User: A serine at the tip of a helix stands out in this site, beside a patch of hydrophobic side chains. The target is an anti-sigma factor antagonist from Paenibacillus, and the binder is an 85-residue minibinder.

Target: MENSLQGKIQLLKWNKDVTLKNVDEFRVTILKLIEGDSAGLILELTDVSYLNSAGLGVIADAVLTAGRMGKELVIAGVQSTVGEIFEIVHFSTLMKIFADLNDAYDYLNGVRNE

Starting binder: SLERLIEIAEREVDKIPNPRVRRIFRRGVDDLKDFVKRNPDLTIEEFLQIFTIFVRDHWYQSGRLSGELEEIKRIVAEIAEEVLQ

In silico complex, binder last:
């Protein structure tokens, strides 16, 4: 298991707030990440200050879809405002969420400090 | 089926006496219906988790009145009981 994830981590950094104007682009971009060759996936949201309800749904859908494909999508770089909403809705019941990118890489590699 | 689970949720939402809480739940069910279309293979547990996420999101966006959160938690539990029967 860990060996299949080693060196096969794919990162997507999304740089925009998620609104009704771009949520379809957000969804398509994440689907491309999920359908790629890597089983360990990171969505980085460092520069995102806002997500609407549809954006939350896209992330939840993506996490569940990745899991059904034998992959794992984790979230990294969550800012305090987005972090508040993630805590309130209990997003951590569905996915791993990391404050910084290095922790997400360490988690997905699974062998960092064995 | 997920269609039946949505019907159960809709009926329980209509019974909510507090109109502001009822609106929060109705918006949550609307989002859940769209989510189910994209995720037809949800387990019952996933269905309830996603429903709870959407209801809490709409509570947050509606001004986050603390008394409503306790009522929301109770109603989610009641709907879960109906769904699991």
């Amino acid at each position: 298991m860990e060996n299949s994830l080693q060196g096969k981590i794919q990162l997507l950094k999304w740089n925009k707030d998620v609104t009704l104007k771009n949520v379809d682009e957000f969804r398509v971009t994440i689907l491309k990440l999920i359908e790629g060759d890597s089983a360990g996936l990171i969505l980085e949201l460092t520069d995102v200050s806002y997500l609407n309800s549809a954006g939350l749904g896209v992330i939840a859908d993506a996490v569940l879809t990745a899991g059904r494909m034998g992959k794992e999508l984790v979230i990294a770089g969550v800012q305090s405002t987005v972090g508040e909403i993630f805590e309130i809705v209990h997003f951590s019941t569905l996915m791993k969420i990391f404050a910084d990118l290095n922790d997400a890489y360490d988690y997905l590699n699974g062998v960092r400090n064995e | 089926s997920l269609e039946r689970l949505i019907e159960i949720a809709e009926r329980e939402v209509d019974k909510i006496p507090n109109p502001r809480v009822r609106r929060i739940f109705r918006r949550g069910v609307d989002d859940l219906k769209d989510f189910v279309k994209r995720n037809p293979d949800l387990t019952i547990e996933e269905f309830l988790q996603i429903f709870t996420i959407f209801v809490r999101d709409h509570w947050y966006q509606s001004g986050r009145l603390s008394g409503e959160l306790e009522e929301i938690k109770r109603i989610v539990a009641e709907i879960a009981e109906e769904v699991l029967q």

How do they meet?

Advisor: The binder's third helix hydrogen-bonds to that serine, target S53, and covers target I85, I88, V89, F91 and L94, while its second helix lies against target A60, D61 and L64. All structures and binding outcomes here are computed predictions, not measurements. Each round is compared with the reference, the best design so far.

User: What does Q49I/Y60I do in the third helix?

Advisor: It is predicted to be strongly deleterious. Binder I49 keeps the glutamine's contact with target L94 and adds T93, but I60 has no steady partner where the tyrosine lay against target E84, I85 and I88. Binder I53 also loses target L94. The lost packing may explain the result, though neither edit is isolated.

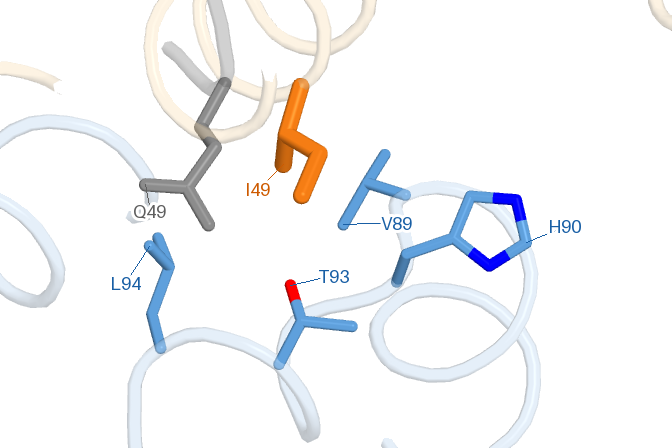
Q49I near target V89, H90, T93 and L94, with the old side chain gray, the new one orange and target residues blue. In every panel, a dashed line is a polar contact in that particular model; the discussion ignores those that don't recur across predictions.

User: And E46Y/F54V/R56Y, along the same helix?

Advisor: Predicted binding is greatly reduced. The variant cannot be placed reliably, so its contacts are unknown. In the reference, binder E46 forms a salt bridge with target R68, F54 rests on target G57, and R56 hydrogen-bonds to target H90 and the I88 backbone.

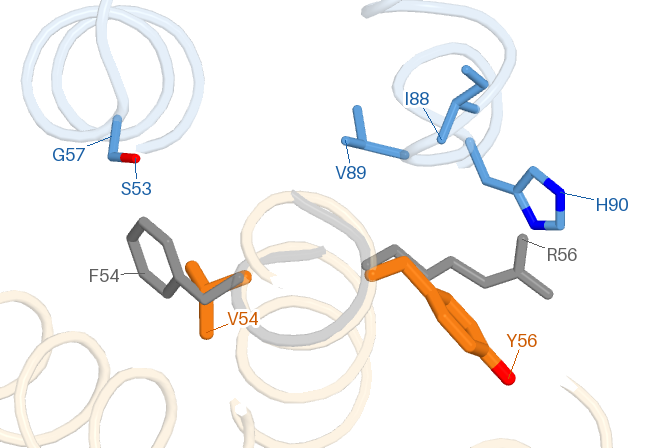
R56Y and F54V laid onto the reference pose, with target S53, G57 and I88 to H90.

User: What about I50E/R64V?

Advisor: This pair is predicted to be severely damaging, and no dependable pose emerges. Valine cannot reproduce the salt bridge from binder loop residue R64 to target E84. Glutamate would also bring a charge near target A60, L64 and L94, nonpolar residues that I50 only grazes.

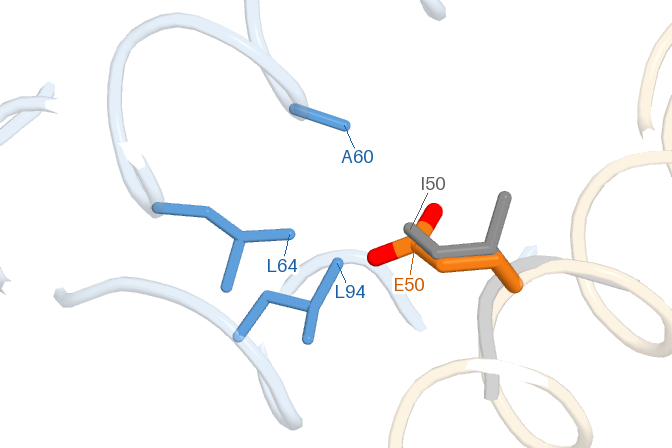
I50E laid onto the reference pose, beside target A60, L64 and L94.

User: How does E46T/R56V fare?

Advisor: The modelled interface deteriorates sharply. Binder position 46 trades its salt bridge with target R68 for packing against L64. Binder V56 touches target I88 and V89, but its side chain cannot donate arginine's hydrogen bonds to H90 and the I88 backbone. Nonpolar contact seems a poor substitute for these polar links.

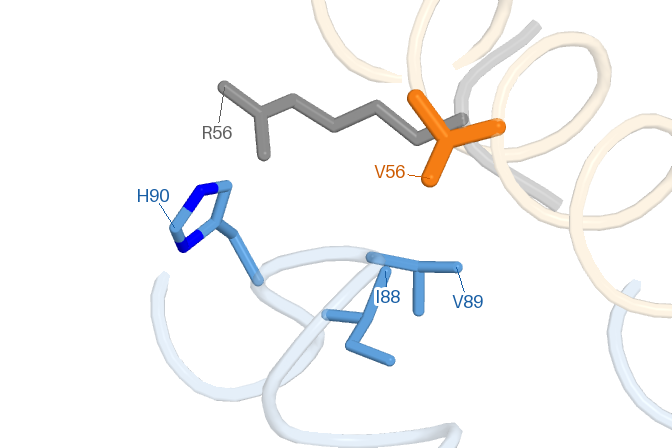
R56V beside target I88, V89 and H90.

User: Suppose V55A joins the first pair, giving Q49I/V55A/Y60I?

Advisor: Predicted binding again falls far below the reference, now without a trustworthy pose. Binder V55 has no steady target contact, so shrinking it might disturb the binder's own packing, but the other two edits already fare badly without it.

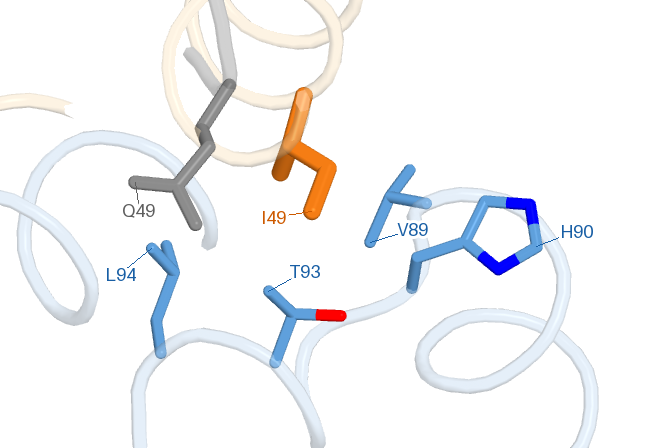
Q49I with target V89, H90, T93 and L94.

User: What comes of L42I/Y60H?

Advisor: It is predicted to be highly deleterious, leaving the binder's placement uncertain. In the reference, binder loop residue L42 only brushes target L64 and R68, whereas Y60 covers target E84, I85 and I88. The smaller, more polar histidine is a plausible cause, as is an altered loop.

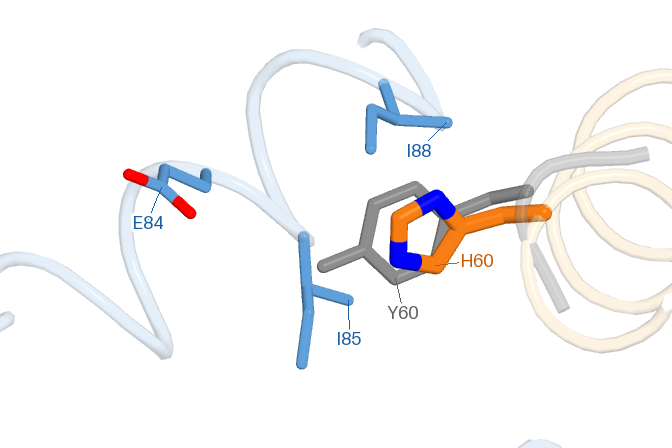
Y60H beside target E84, I85 and I88.

User: And R38S/D41Y, in the second helix and the following loop?

Advisor: Predicted binding is reduced. Serine removes the like-charge pairing of binder R38 with target R27, but also their packing, and only skims target D61. Binder position 41 loses its faint contact with target R68. Any relief from repulsion appears insufficient to offset the other changes.

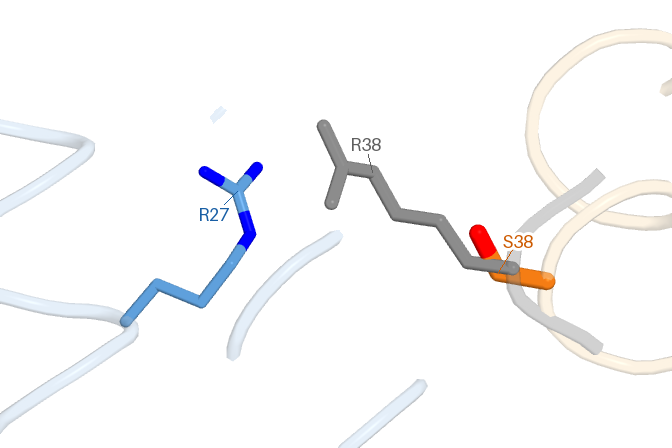
R38S near target R27.

User: What happens with D41N/F54Y?

Advisor: The modelled interface deteriorates. Binder F54 lies on target G57, where the absence of a side chain leaves room for a ring, but tyrosine only grazes G57 and S53. Its hydroxyl may fit poorly there. Binder N41 also gives up the aspartate's light contact with target R68.

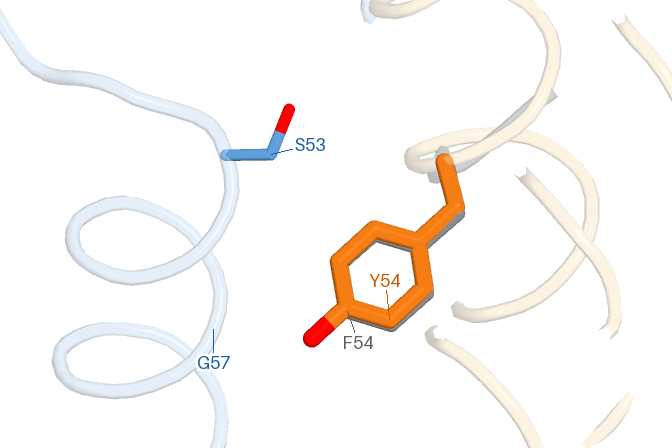
F54Y beside target S53 and G57.

User: How about R38K/L42N/I53V?

Advisor: The combination is predicted to be damaging. Binder K38 gains a salt bridge to target D24, and N42 hydrogen-bonds to target D61 and R68. However, the shorter V53 misses target L94, binder F35 loses target A60 and L64, and binder N39 loses its bond to D61. The new polar contacts apparently fail to repay those losses.

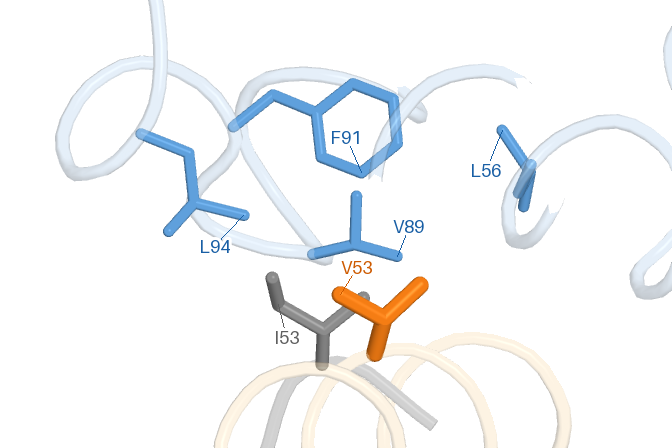
I53V among target L56, V89, F91 and L94.

User: What does F54E/Y60R do?

Advisor: Predicted binding drops steeply, with no credible pose to inspect. Both binder rings become charged side chains, which probably suit neither the surface at target G57 nor the hydrophobic I85 and I88.

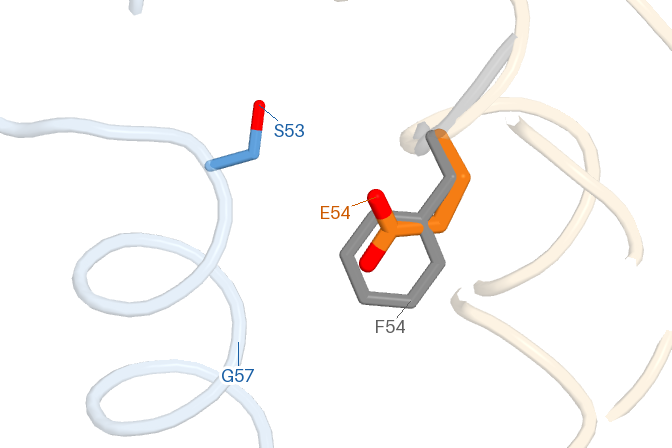
F54E laid onto the reference pose, near target S53 and G57.

User: And D31E/R64H?

Advisor: This round is predicted to be deleterious. In the binder's second helix, E31 only brushes target S53, as the aspartate does. Binder H64 loses arginine's salt bridge to target E84, the likelier cost, even though binder R38 gains one with target D61.

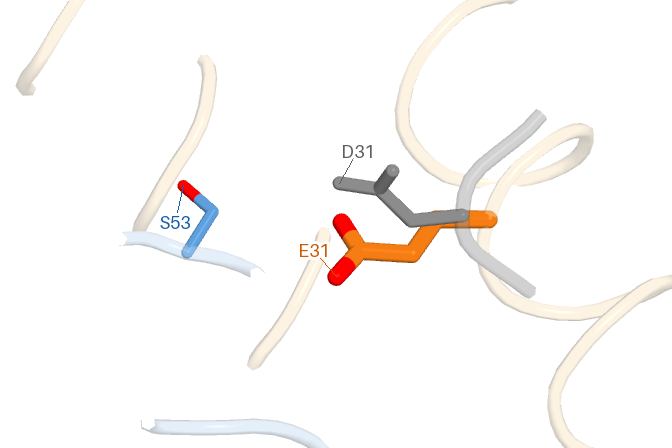
D31E near target S53.

User: What about G28A/Q49K/D57G?

Advisor: Predicted binding is improved, and this becomes the reference. Binder position 49 leaves target L94 to pack against T93 and hydrogen-bond to its backbone. Glycine gives up binder D57's hydrogen bond to target S53, but binder H58 now supplies one, and R56 gains packing on target I88. Removing a carboxylate beside target L56 may let the helix settle more comfortably. Binder A28 has no steady target contact, and no single edit can take the credit.

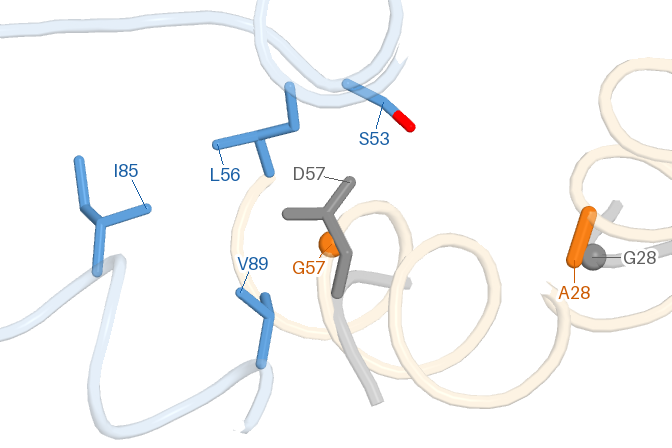
D57G and G28A, with target S53, L56, I85 and V89.

User: On that background, what does D31E/Q61E do?

Advisor: It is predicted to be beneficial, and both edits carry forward. Binder E31, one carbon longer than aspartate, now packs against target S53 and hydrogen-bonds to it and to the A54 backbone. Binder E61 packs less than the glutamine but keeps its bond to the target S53 backbone. Carboxylates suit the free backbone amides at a helix's start, which may help here. D31E makes no such bonds when paired earlier with R64H, so its surroundings seem to matter.

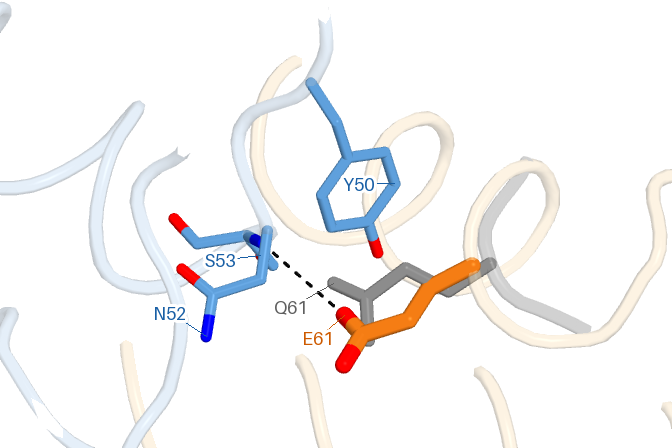
Q61E beside target Y50, N52 and S53.

User: How does I50L/R56I/E61V compare?

Advisor: The modelled interface deteriorates greatly. Binder L50 packs more firmly on target L94, I56 retains target I88 and V89, and V61 meets target Y50. Yet the hydrogen bonds from positions 56 and 61 to target H90 and the I88 and S53 backbones disappear, which probably outweighs that packing.

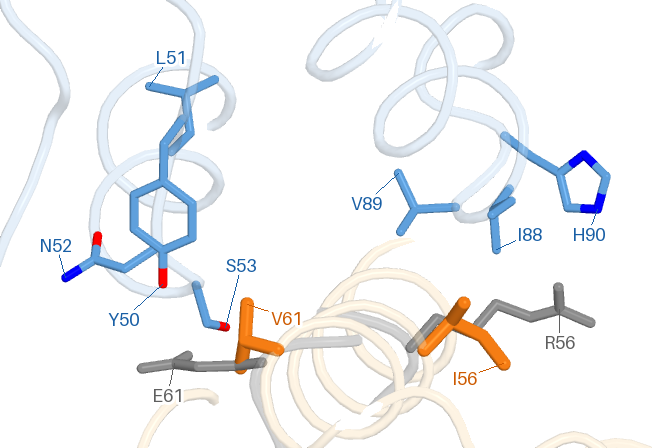
R56I and E61V, with target Y50 to S53 and I88 to H90.

User: And H58Q/Y60I?

Advisor: The pair is predicted to be advantageous and joins the reference. Binder Q58 stays against target S53 without histidine's hydrogen bond, while I60 keeps target I85 and I88 but loses Y50. These contacts do not explain the gain. Isoleucine does reach a patch it misses in the first round, perhaps because of the intervening edits or the absence of Q49I.

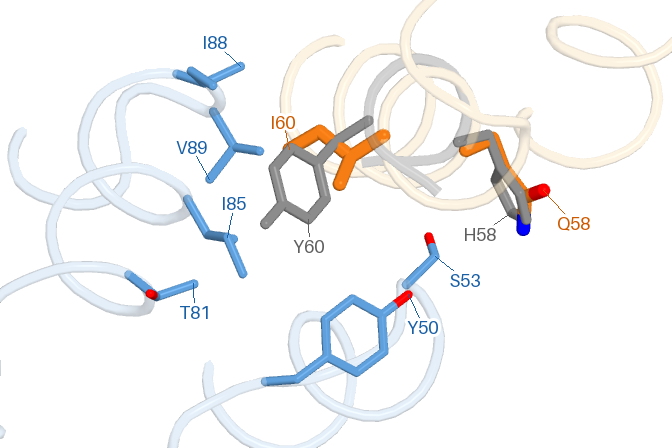
Y60I and H58Q, with target Y50, S53, I85 and I88.

User: What follows from F35L/F54Y/I60V?

Advisor: Predicted binding is much reduced. Binder L35 loses the ring's contact with target A60, and V60 only skims target I88 and V89, while Y54 remains on target G57. Binder E31 also loses its bond to the target A54 backbone. The smaller side chains may underfill their sites, though F54Y could contribute.

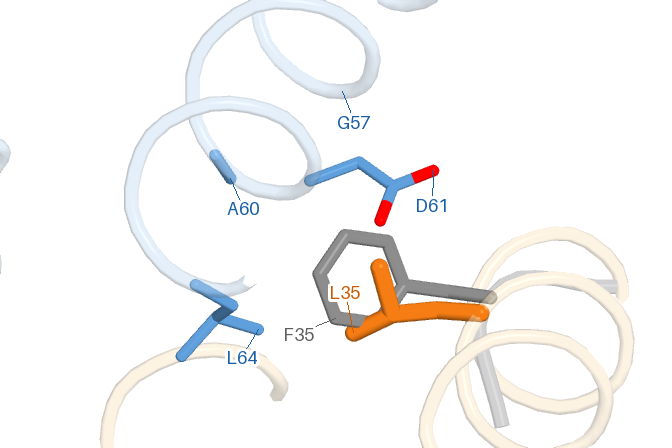
F35L beside target G57, A60, D61 and L64.

User: What about K49W/E61Y/R64Y?

Advisor: These edits are predicted to be very damaging. Binder Y61 spreads across target Y50 to S53 and L56, bonding to the backbone of L51 instead of S53. Binder W49 meets target L94 but loses the T93 bond, Y64 loses the bridge to target E84, and E31 loses target A54. Broader aromatic contact seemingly cannot replace those polar interactions.

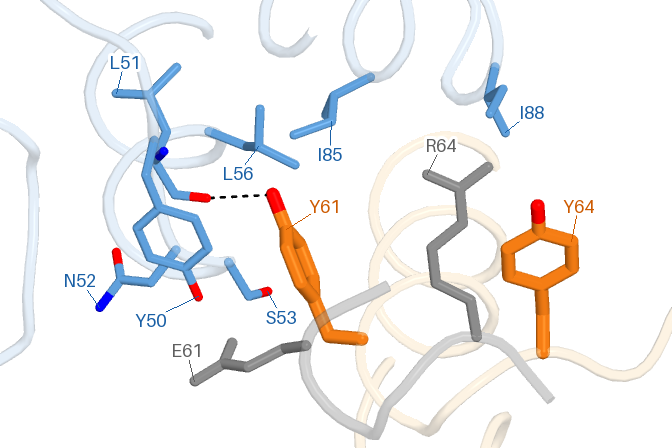
E61Y and R64Y, with target Y50 to S53, L56, I85 and I88.

User: Which design comes out best overall?

Advisor: The one carrying G28A/D31E/Q49K/D57G/H58Q/Y60I/Q61E. Its predicted binding is greatly improved over the start, and its interface is modelled with confidence.

Final binder: SLERLIEIAEREVDKIPNPRVRRIFRRAVDELKDFVKRNPDLTIEEFLKIFTIFVRGQWIESGRLSGELEEIKRIVAEIAEEVLQ

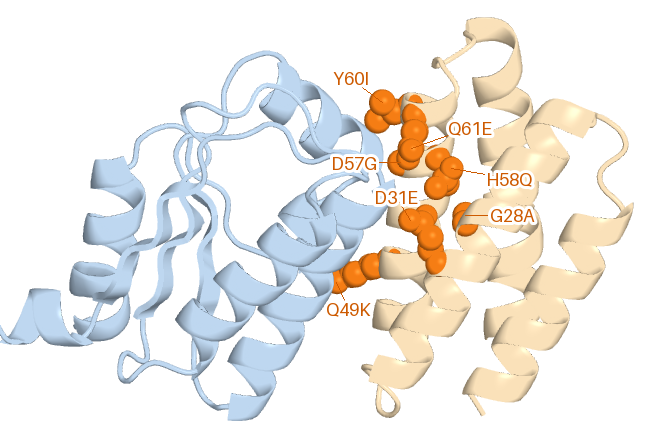
The final complex, with the target pale blue, the binder pale orange and side chains that differ from the start as orange spheres.

User: So what does this target want from a binder?

Advisor: The predictions favor fitted hydrophobic packing bordered by specific polar contacts, although each position's role is inferred from combined edits. The packing comes from binder F35 on target A60 and L64, F54 over target G57, I53 on target V89 and F91, and W59 and I60 around target I88.

Around target S53, they favor glutamates at binder positions 31 and 61, together with glycine at 57 and glutamine at 58. Elsewhere they favor long, basic side chains: binder K49 for the target T93 backbone, R56 for target H90 and the I88 backbone, and R64 for target E84. Binder N39 adds hydrogen bonds to target D61 and R68.

They disfavor replacing either of those arginines, putting charges at binder positions 50, 54 or 60, shrinking F35 or I53, turning F54 into tyrosine, and trading hydrogen bonds for bulk.